The target was a PC4/YdbC family ssDNA-binding protein from Bacillota.

Target sequence: MKNMKDFSWKVVEPLGNFSDEHQKYTKELNVISWNGAKPIYDIRGWRTDENGIKHPLKGLSLKKEELIALRDILQALDLGV

Starting minibinder sequence: SKRVVVPLRITQSDVNSSETRDLRVFAEVEDDGTTVRILRTEGAEDAAAYQSGPFIQFVKEEAIEEAQQ

Backbone model:
Amino acid sequence: MKNMKDFSWKVVEPLGNFSDEHQKYTKELNVISWNGAKPIYDIRGWRTDENGIKHPLKGLSLKKEELIALRDILQALDLGV
Amino acid sequence: SKRVVVPLRITQSDVNSSETRDLRVFAEVEDDGTTVRILRTEGAEDAAAYQSGPFIQFVKEEAIEEAQQ
């Protein structure tokens, strides 16, 4: 019996783009479901192709607790202004 | 090593749209049964489809399973 293998992702909620919004390559924070799994926070690069379709690049999924920890680390940084 | 073909259907969506495409991924499973090298993809020549960790892991797992058949 021959089966096509299904792979999917769904951007359930876009949260923010922390790069230039009009570039072909963006860096984003989203809530994503990978292959039907429970949605998770996700920091990832994306590439928009010639047809306007965004493709996920390398990134990192984060639990809520990990995102909170990252927020606290960032708030403690002295990045200047 | 053993060369395999993984036929995939890729679906991506957001709140406004959904897109589906079919791919065939050509891979080689080494003799250790766990090392996988992706050789090429037919149906999409977009390197981005290879770069996400979840996709790469999925393809490698399916290639290993296919090599055991």

All structures and outcomes described here were predicted computationally, and none was tested experimentally.

## Round 1: R9A/R21L

Predicted affinity decreased sharply with R9A/R21L. In the starting binder, Arg9 on strand 1 formed backbone hydrogen bonds with target Lys5 and Phe7, while Arg21 on strand 2 hydrogen-bonded to target His55. The variant could not be placed reliably on the target, and neither substitution could be singled out. The starting design remained the running best.

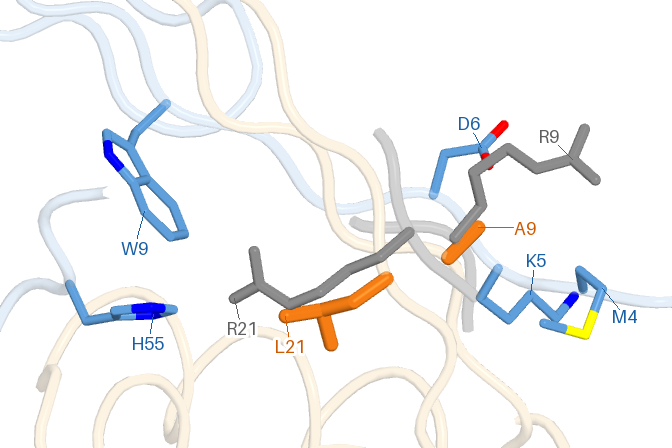
R9A/R21L near target Lys5, Trp9 and His55, with old side chains in gray, new ones in orange and target residues in blue. Each close-up shows one of several predicted models, with close polar atoms joined by dashes; the text goes by what most predictions agree on, which may be fewer bonds.

## Round 2: F55W

F55W, in the binder's helix, was computed to be unfavorable. Tryptophan rested against target Phe7 as phenylalanine had, but binder Ile10 lost contact with that ring and binder Ala48 left target His55. Although binder Thr11 reached target Ser8, the larger indole may have disturbed the surrounding packing.

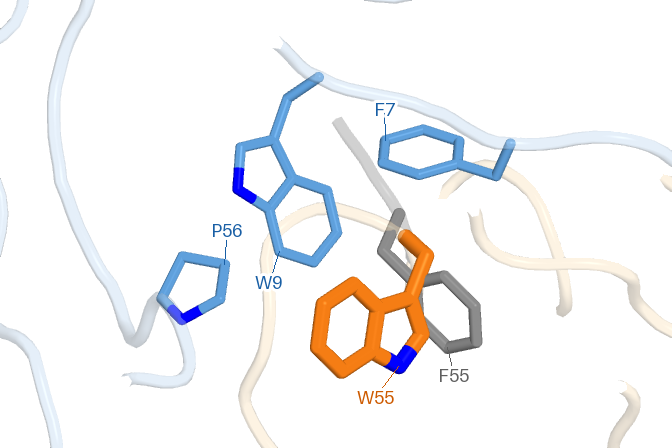
F55W with target Phe7, Trp9 and Pro56.

## Round 3: P54G

With P54G, the modelled interface deteriorated. Pro54 in the binder's helix lay against target Phe7 and Trp34, whereas glycine only grazed Phe7. Binder Tyr50 gained a contact with target Trp9, and binder Ala48 lost its contact with target His55. Removing the proline ring probably left the aromatic patch poorly covered.

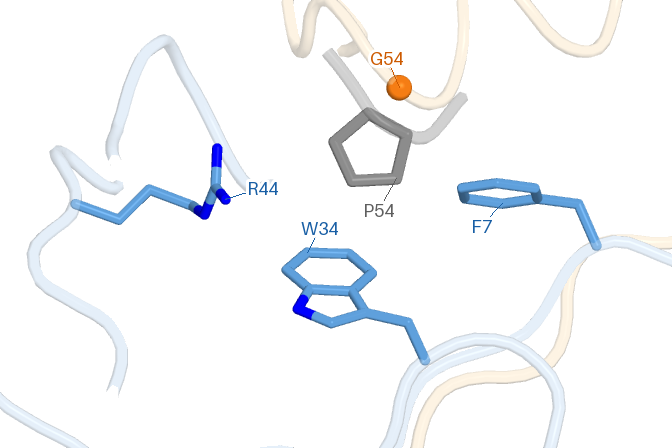
P54G with target Phe7, Trp34 and Arg44.

## Round 4: R9K

R9K left predicted affinity essentially unchanged and was not carried forward. Lysine kept the backbone hydrogen bonds from strand 1 to target Lys5 and Phe7, suggesting that another long, positively charged side chain could stand in for arginine.

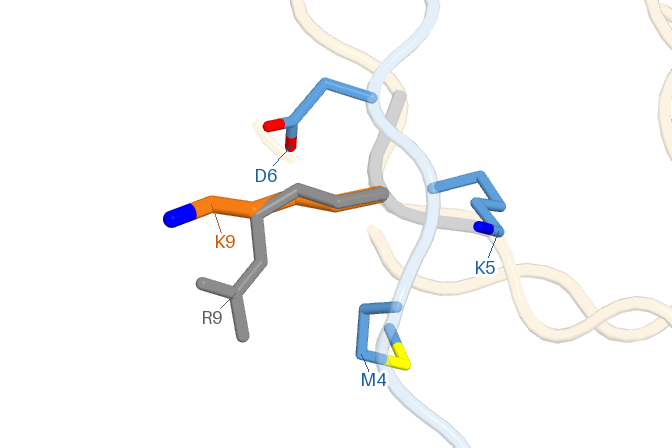
R9K with target Met4, Lys5 and Asp6.

## Round 5: E19R/P54E

Predicted affinity increased with E19R/P54E, which became the running best. Binder Glu54 still covered target Phe7 and Trp34 and added a salt bridge to target Arg44, despite the like charge of target Asp42 nearby. On strand 2, Arg19 only brushed target Ile53, against which glutamate had packed. Binder Ile10 and Ala48 lost their respective contacts with target Phe7 and His55. The salt bridge was a plausible source of the gain, although this round did not separate the substitutions.

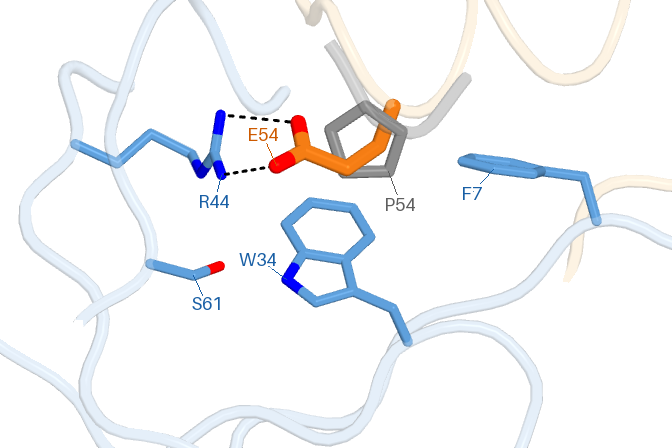
P54E with target Phe7, Trp34, Arg44 and Ser61.

## Round 6: R9V/R19A

R9V/R19A was predicted to impair binding severely. In the running best, binder Arg9 lay against target Met4 in addition to pairing with the target backbone, while binder Arg19 made only marginal contact. No dependable binding mode emerged for the variant, so its contacts could not explain the loss.

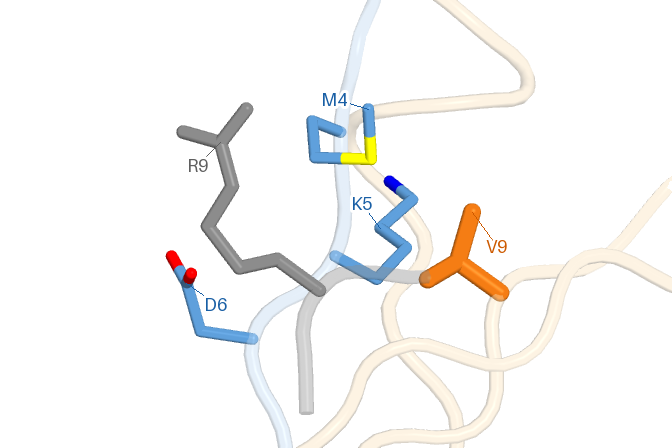
R9V superimposed on the earlier design's pose, with target Met4, Lys5 and Asp6.

## Round 7: F58D

Predicted affinity was lower with F58D. Phe58 in the binder's helix spanned target Lys5, Asp6 and Phe7, but aspartate reached only Phe7. Binder Ile10 regained contact with that ring, yet the salt bridge from binder Glu62 to target Lys5 disappeared, as did loop contacts with target Pro56 and Leu57. A short carboxylate was probably a poor replacement for a broad ring, particularly near the target's acidic Asp6.

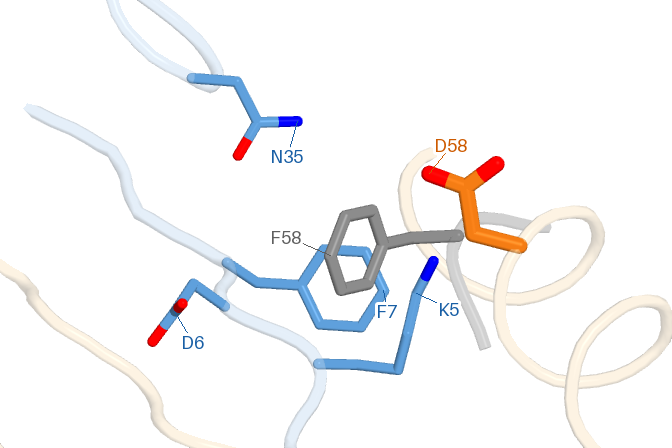
F58D with target Lys5, Asp6, Phe7 and Asn35.

## Round 8: E54A

The modelled interface deteriorated markedly with E54A. Alanine retained contact with target Trp34 but lost both the packing against target Phe7 and the salt bridge to target Arg44. This single substitution supported an important role for binder Glu54, probably through both its reach and its charge.

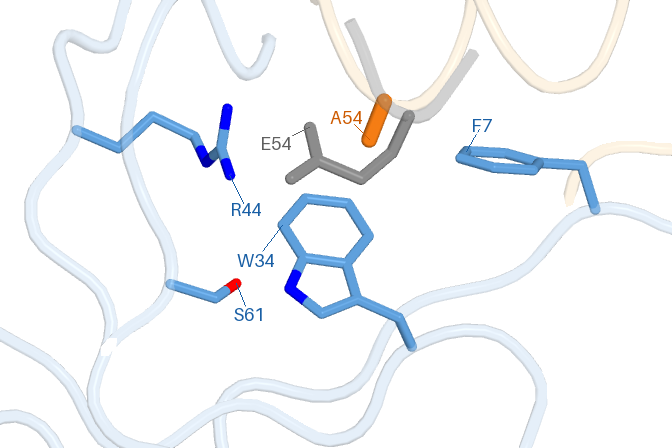
E54A with target Phe7, Trp34 and Arg44.

## Round 9: P7I

P7I was computed to be strongly unfavorable. Binder Pro7, on strand 1, sat against target Met4 and shared a backbone hydrogen bond with target Lys5. The isoleucine variant had no well-defined position on the target. Proline's constrained backbone may have helped shape this end of the strand for pairing.

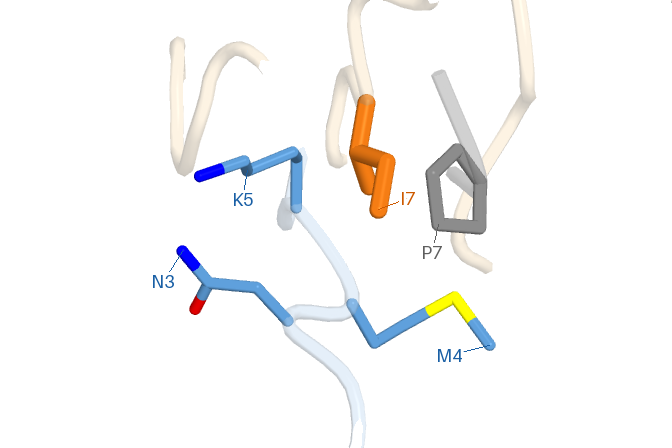
P7I superimposed on the earlier design's pose, with target Asn3, Met4 and Lys5.

## Round 10: L8S/S52T

L8S/S52T produced a large decrease in predicted affinity. On strand 1, Leu8 had packed against target Lys5, whereas serine only skimmed that residue and target Met4. In the binder's loop, Thr52 kept the contact with target Pro56 and reached target Leu57, which binder Gln51 no longer touched. Binder Ile10 and Thr11 gained contacts with target Phe7 and Ser8, respectively. Losing leucine's nonpolar bulk may have outweighed these additions, but neither substitution was tested alone.

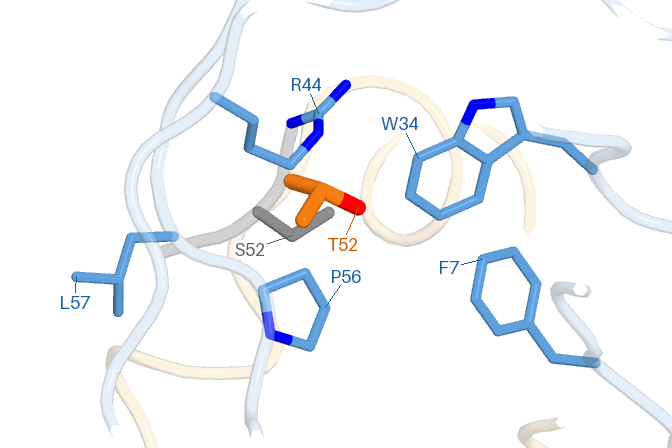
S52T with target Trp34, Pro56 and Leu57.

## Round 11: F58H

F58H was predicted to impair binding. Histidine stayed against target Phe7 and hydrogen-bonded to the backbone of target Asp6, but lacked phenylalanine's packing on target Lys5 and Asp6. Together with F58D, this suggested that broad nonpolar coverage mattered more here than a polar interaction.

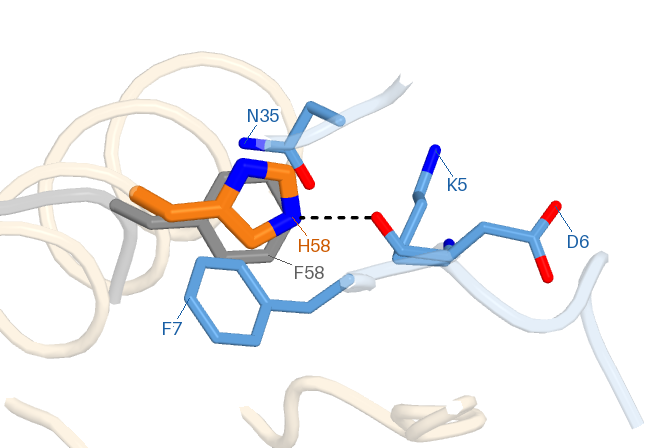
F58H with target Lys5, Asp6 and Phe7.

## Round 12: Q51A/E54N

Predicted affinity decreased with Q51A/E54N. Binder Asn54 still covered target Phe7 and Trp34, but its neutral amide could not form the salt bridge to target Arg44. Binder loop residue 51 switched from target Leu57 to Lys58, and binder Ser13 and Tyr50 picked up target Lys10 and Pro56, respectively. The result was consistent with a benefit from negative charge at position 54, although Q51A may also have contributed.

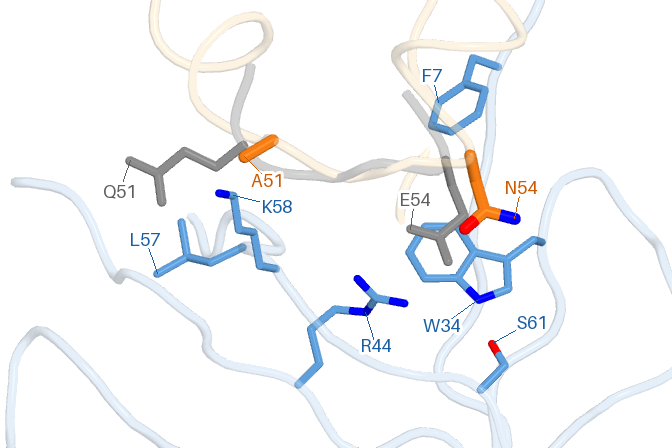
Q51A/E54N with target Phe7, Trp34, Arg44, Leu57 and Lys58.

## Round 13: Q51I/E54F

With Q51I/E54F, predicted affinity was much lower. Binder Phe54 lay against target Phe7 and Trp34 but offered no charge to target Arg44. In the binder's loop, Ile51 made only glancing contact with target Lys58 in place of packing on Leu57, and Ser52 left target Pro56. An added aromatic ring apparently could not offset the combined loss of the salt bridge and loop packing.

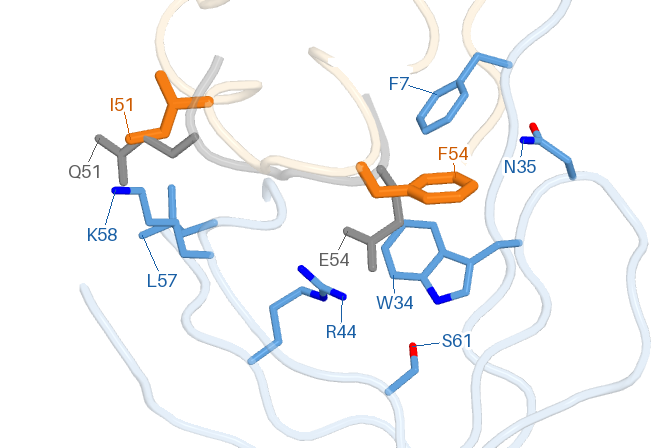
Q51I/E54F with target Phe7, Trp34, Arg44, Leu57 and Lys58.

## Round 14: R9L/R21K

R9L/R21K was computed to be highly unfavorable, and no reliable complex was obtained. Binder Arg9 had engaged target Met4, Lys5 and Phe7, while binder Arg21 only lightly touched target Trp9, Ile53 and His55. All three variants with a nonpolar residue at position 9 thus fared badly, whereas lysine was tolerated. Each also replaced a second arginine, so a preference for positive charge at position 9 remained an inference.

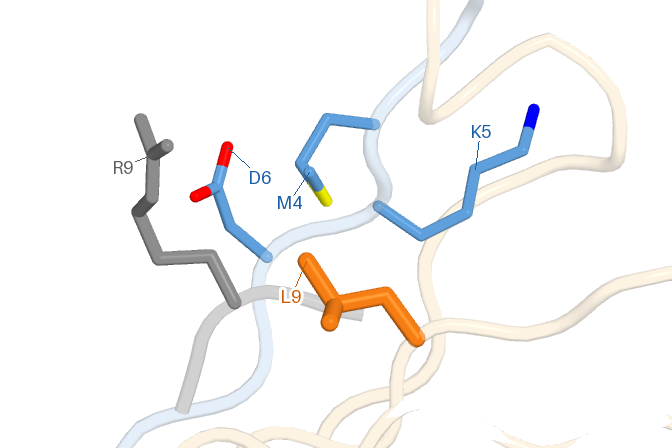
R9L superimposed on the earlier design's pose, with target Met4, Lys5 and Asp6.

## Round 15: S13T

The modelled interface improved with S13T, giving a new running best. Binder Ser13 had formed backbone hydrogen bonds with target Trp9 and Val11; threonine instead paired with target Phe7 and Trp9 and packed against target Ser8. The binder shifted, with strand 1 sliding by about two residues. Binder Thr11 now paired with target Lys5, and binder Asp14 and Val15 engaged target Trp9, while binder Pro7 and Leu8 lost their contacts. Threonine's β-branched side chain favors extended strands and may have stabilized this new register.

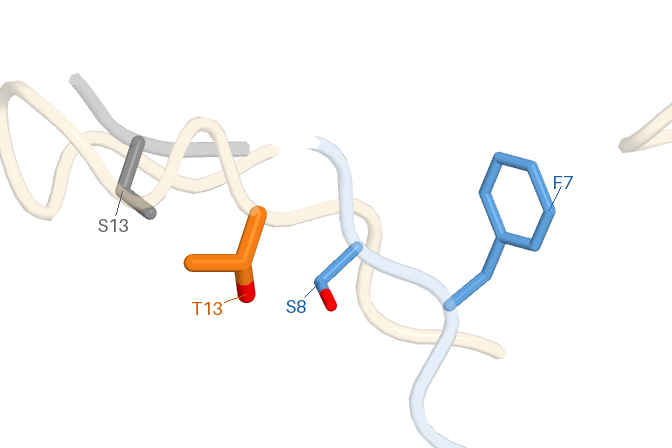
S13T with target Phe7 and Ser8, the old binder superimposed on the new pose.

## Round 16: D14N/G53N

Predicted affinity was about the same with D14N/G53N, and the pair was not retained. Binder Asn14 rested on target Trp9 as aspartate had. In the helix, Asn53 hydrogen-bonded to the backbone of target Gly59, where glycine had made no consistent contact. Binder Asn16 reached target Lys10, and binder Ala48 met target Arg47 and His55, but binder Thr13 and Arg21 lost their respective packing on target Ser8 and His55. These gains and losses may have cancelled.

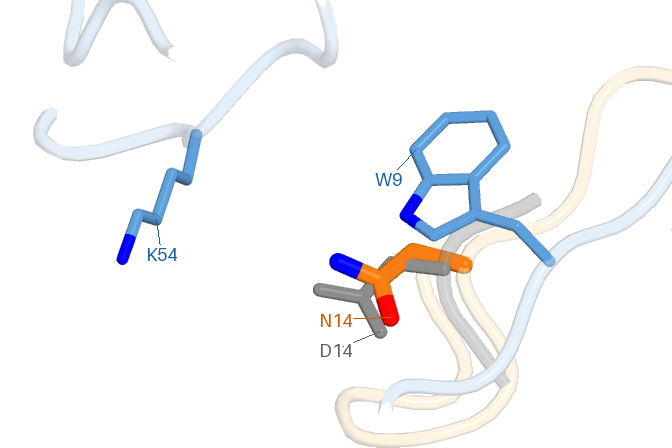
D14N with target Trp9 and Lys54.

## Round 17: R21V/Y50Q

R21V/Y50Q was predicted to impair binding substantially. Binder Arg21 had lain against target His55, albeit near the like charge of target Arg47, and the shorter valine made no lasting contact. In the loop, Gln50 grazed target His55, where tyrosine had had no stable partner. The binder also moved toward its earlier register, regaining contacts through its Pro7 and Leu8 while losing the newer backbone bonds of its Thr11 and Thr13. Either substitution could have driven the change.

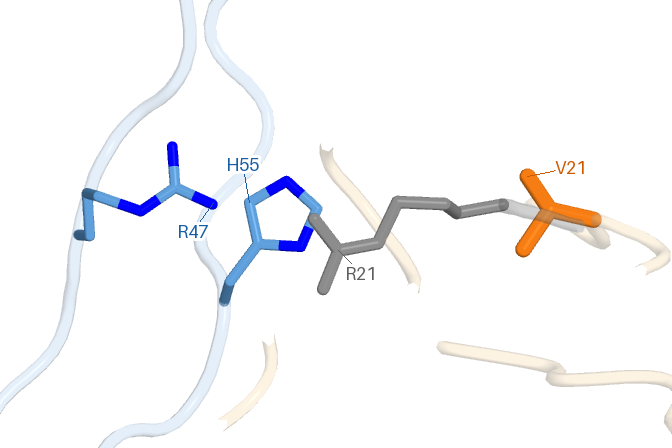
R21V with target Arg47 and His55.

## Round 18: E62N

The modelled interface deteriorated with E62N. Asparagine at this helix position still touched target Lys5 but lost glutamate's salt bridge to it. Strand 1 again slipped toward its earlier register, with binder Pro7 and Arg9 pairing with target Lys5 and Phe7, respectively. The charge pair may therefore have helped hold the newer alignment.

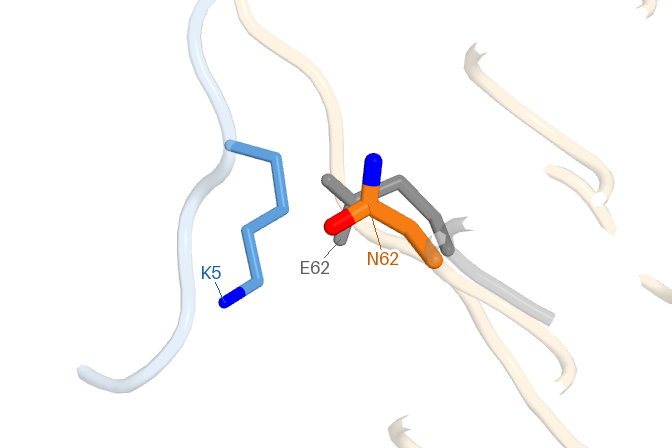
E62N with target Lys5.

## Round 19: D22E/G53N

Predicted affinity was higher with D22E/G53N, and both substitutions were kept. Neither original residue had consistently touched the target. Glu22 on strand 2, one methylene longer than aspartate, reached target Met4, and binder Asn53 again hydrogen-bonded to the backbone of target Gly59. Binder Thr13 lost its packing on target Ser8. Because G53N had brought no net gain alongside D14N, D22E may have made the difference, but neither substitution was isolated.

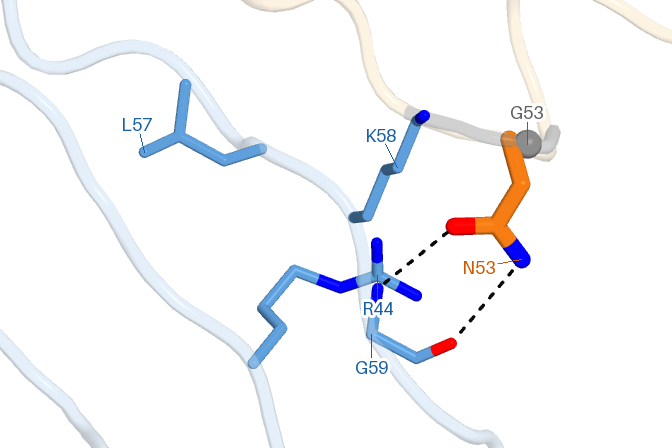
G53N with target Arg44, Leu57, Lys58 and Gly59.

## Final design and target preferences

The best design overall carried S13T/E19R/D22E/G53N/P54E. Its interface was modelled with confidence, and its predicted affinity was much higher than that of the starting design.

Final sequence: SKRVVVPLRITQTDVNSSRTRELRVFAEVEDDGTTVRILRTEGAEDAAAYQSNEFIQFVKEEAIEEAQQ

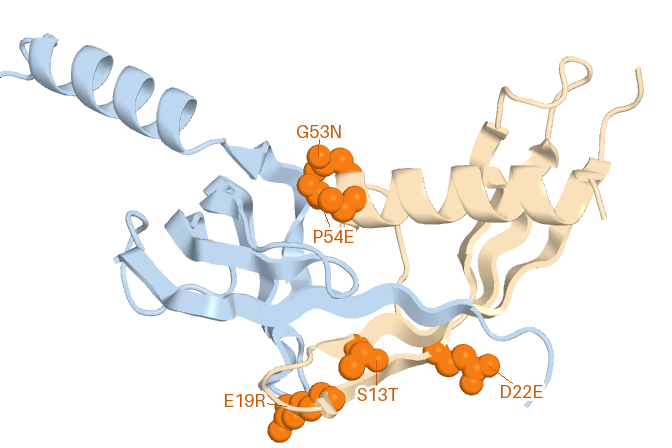
The final complex, with the target in pale blue, the binder in pale orange and side chains that differ from the start as orange spheres.

The predictions favored a binder strand paired with the target backbone from Lys5 to Trp9, through binder positions 9, 11, 13 and 15, with threonine preferred to serine at 13. In the earlier register, arginine or lysine suited position 9, and proline was much preferred to isoleucine at 7.

On the binder's helix, they favored phenylalanine at 55 and 58 against target Phe7, glutamate at 54 to cover target Phe7 and Trp34 while pairing with target Arg44, and glutamate at 62 to pair with target Lys5. Binder Glu22 and Asn53 were favorable together, extending the interface to target Met4 and Gly59.

The predictions argued against removing the negative charge at binder position 54 or 62, enlarging 55 to tryptophan, or placing a polar residue at 58. Less certainly, because the evidence came from paired substitutions, they also argued against nonpolar residues at position 9 and against replacing binder Leu8 or Arg21.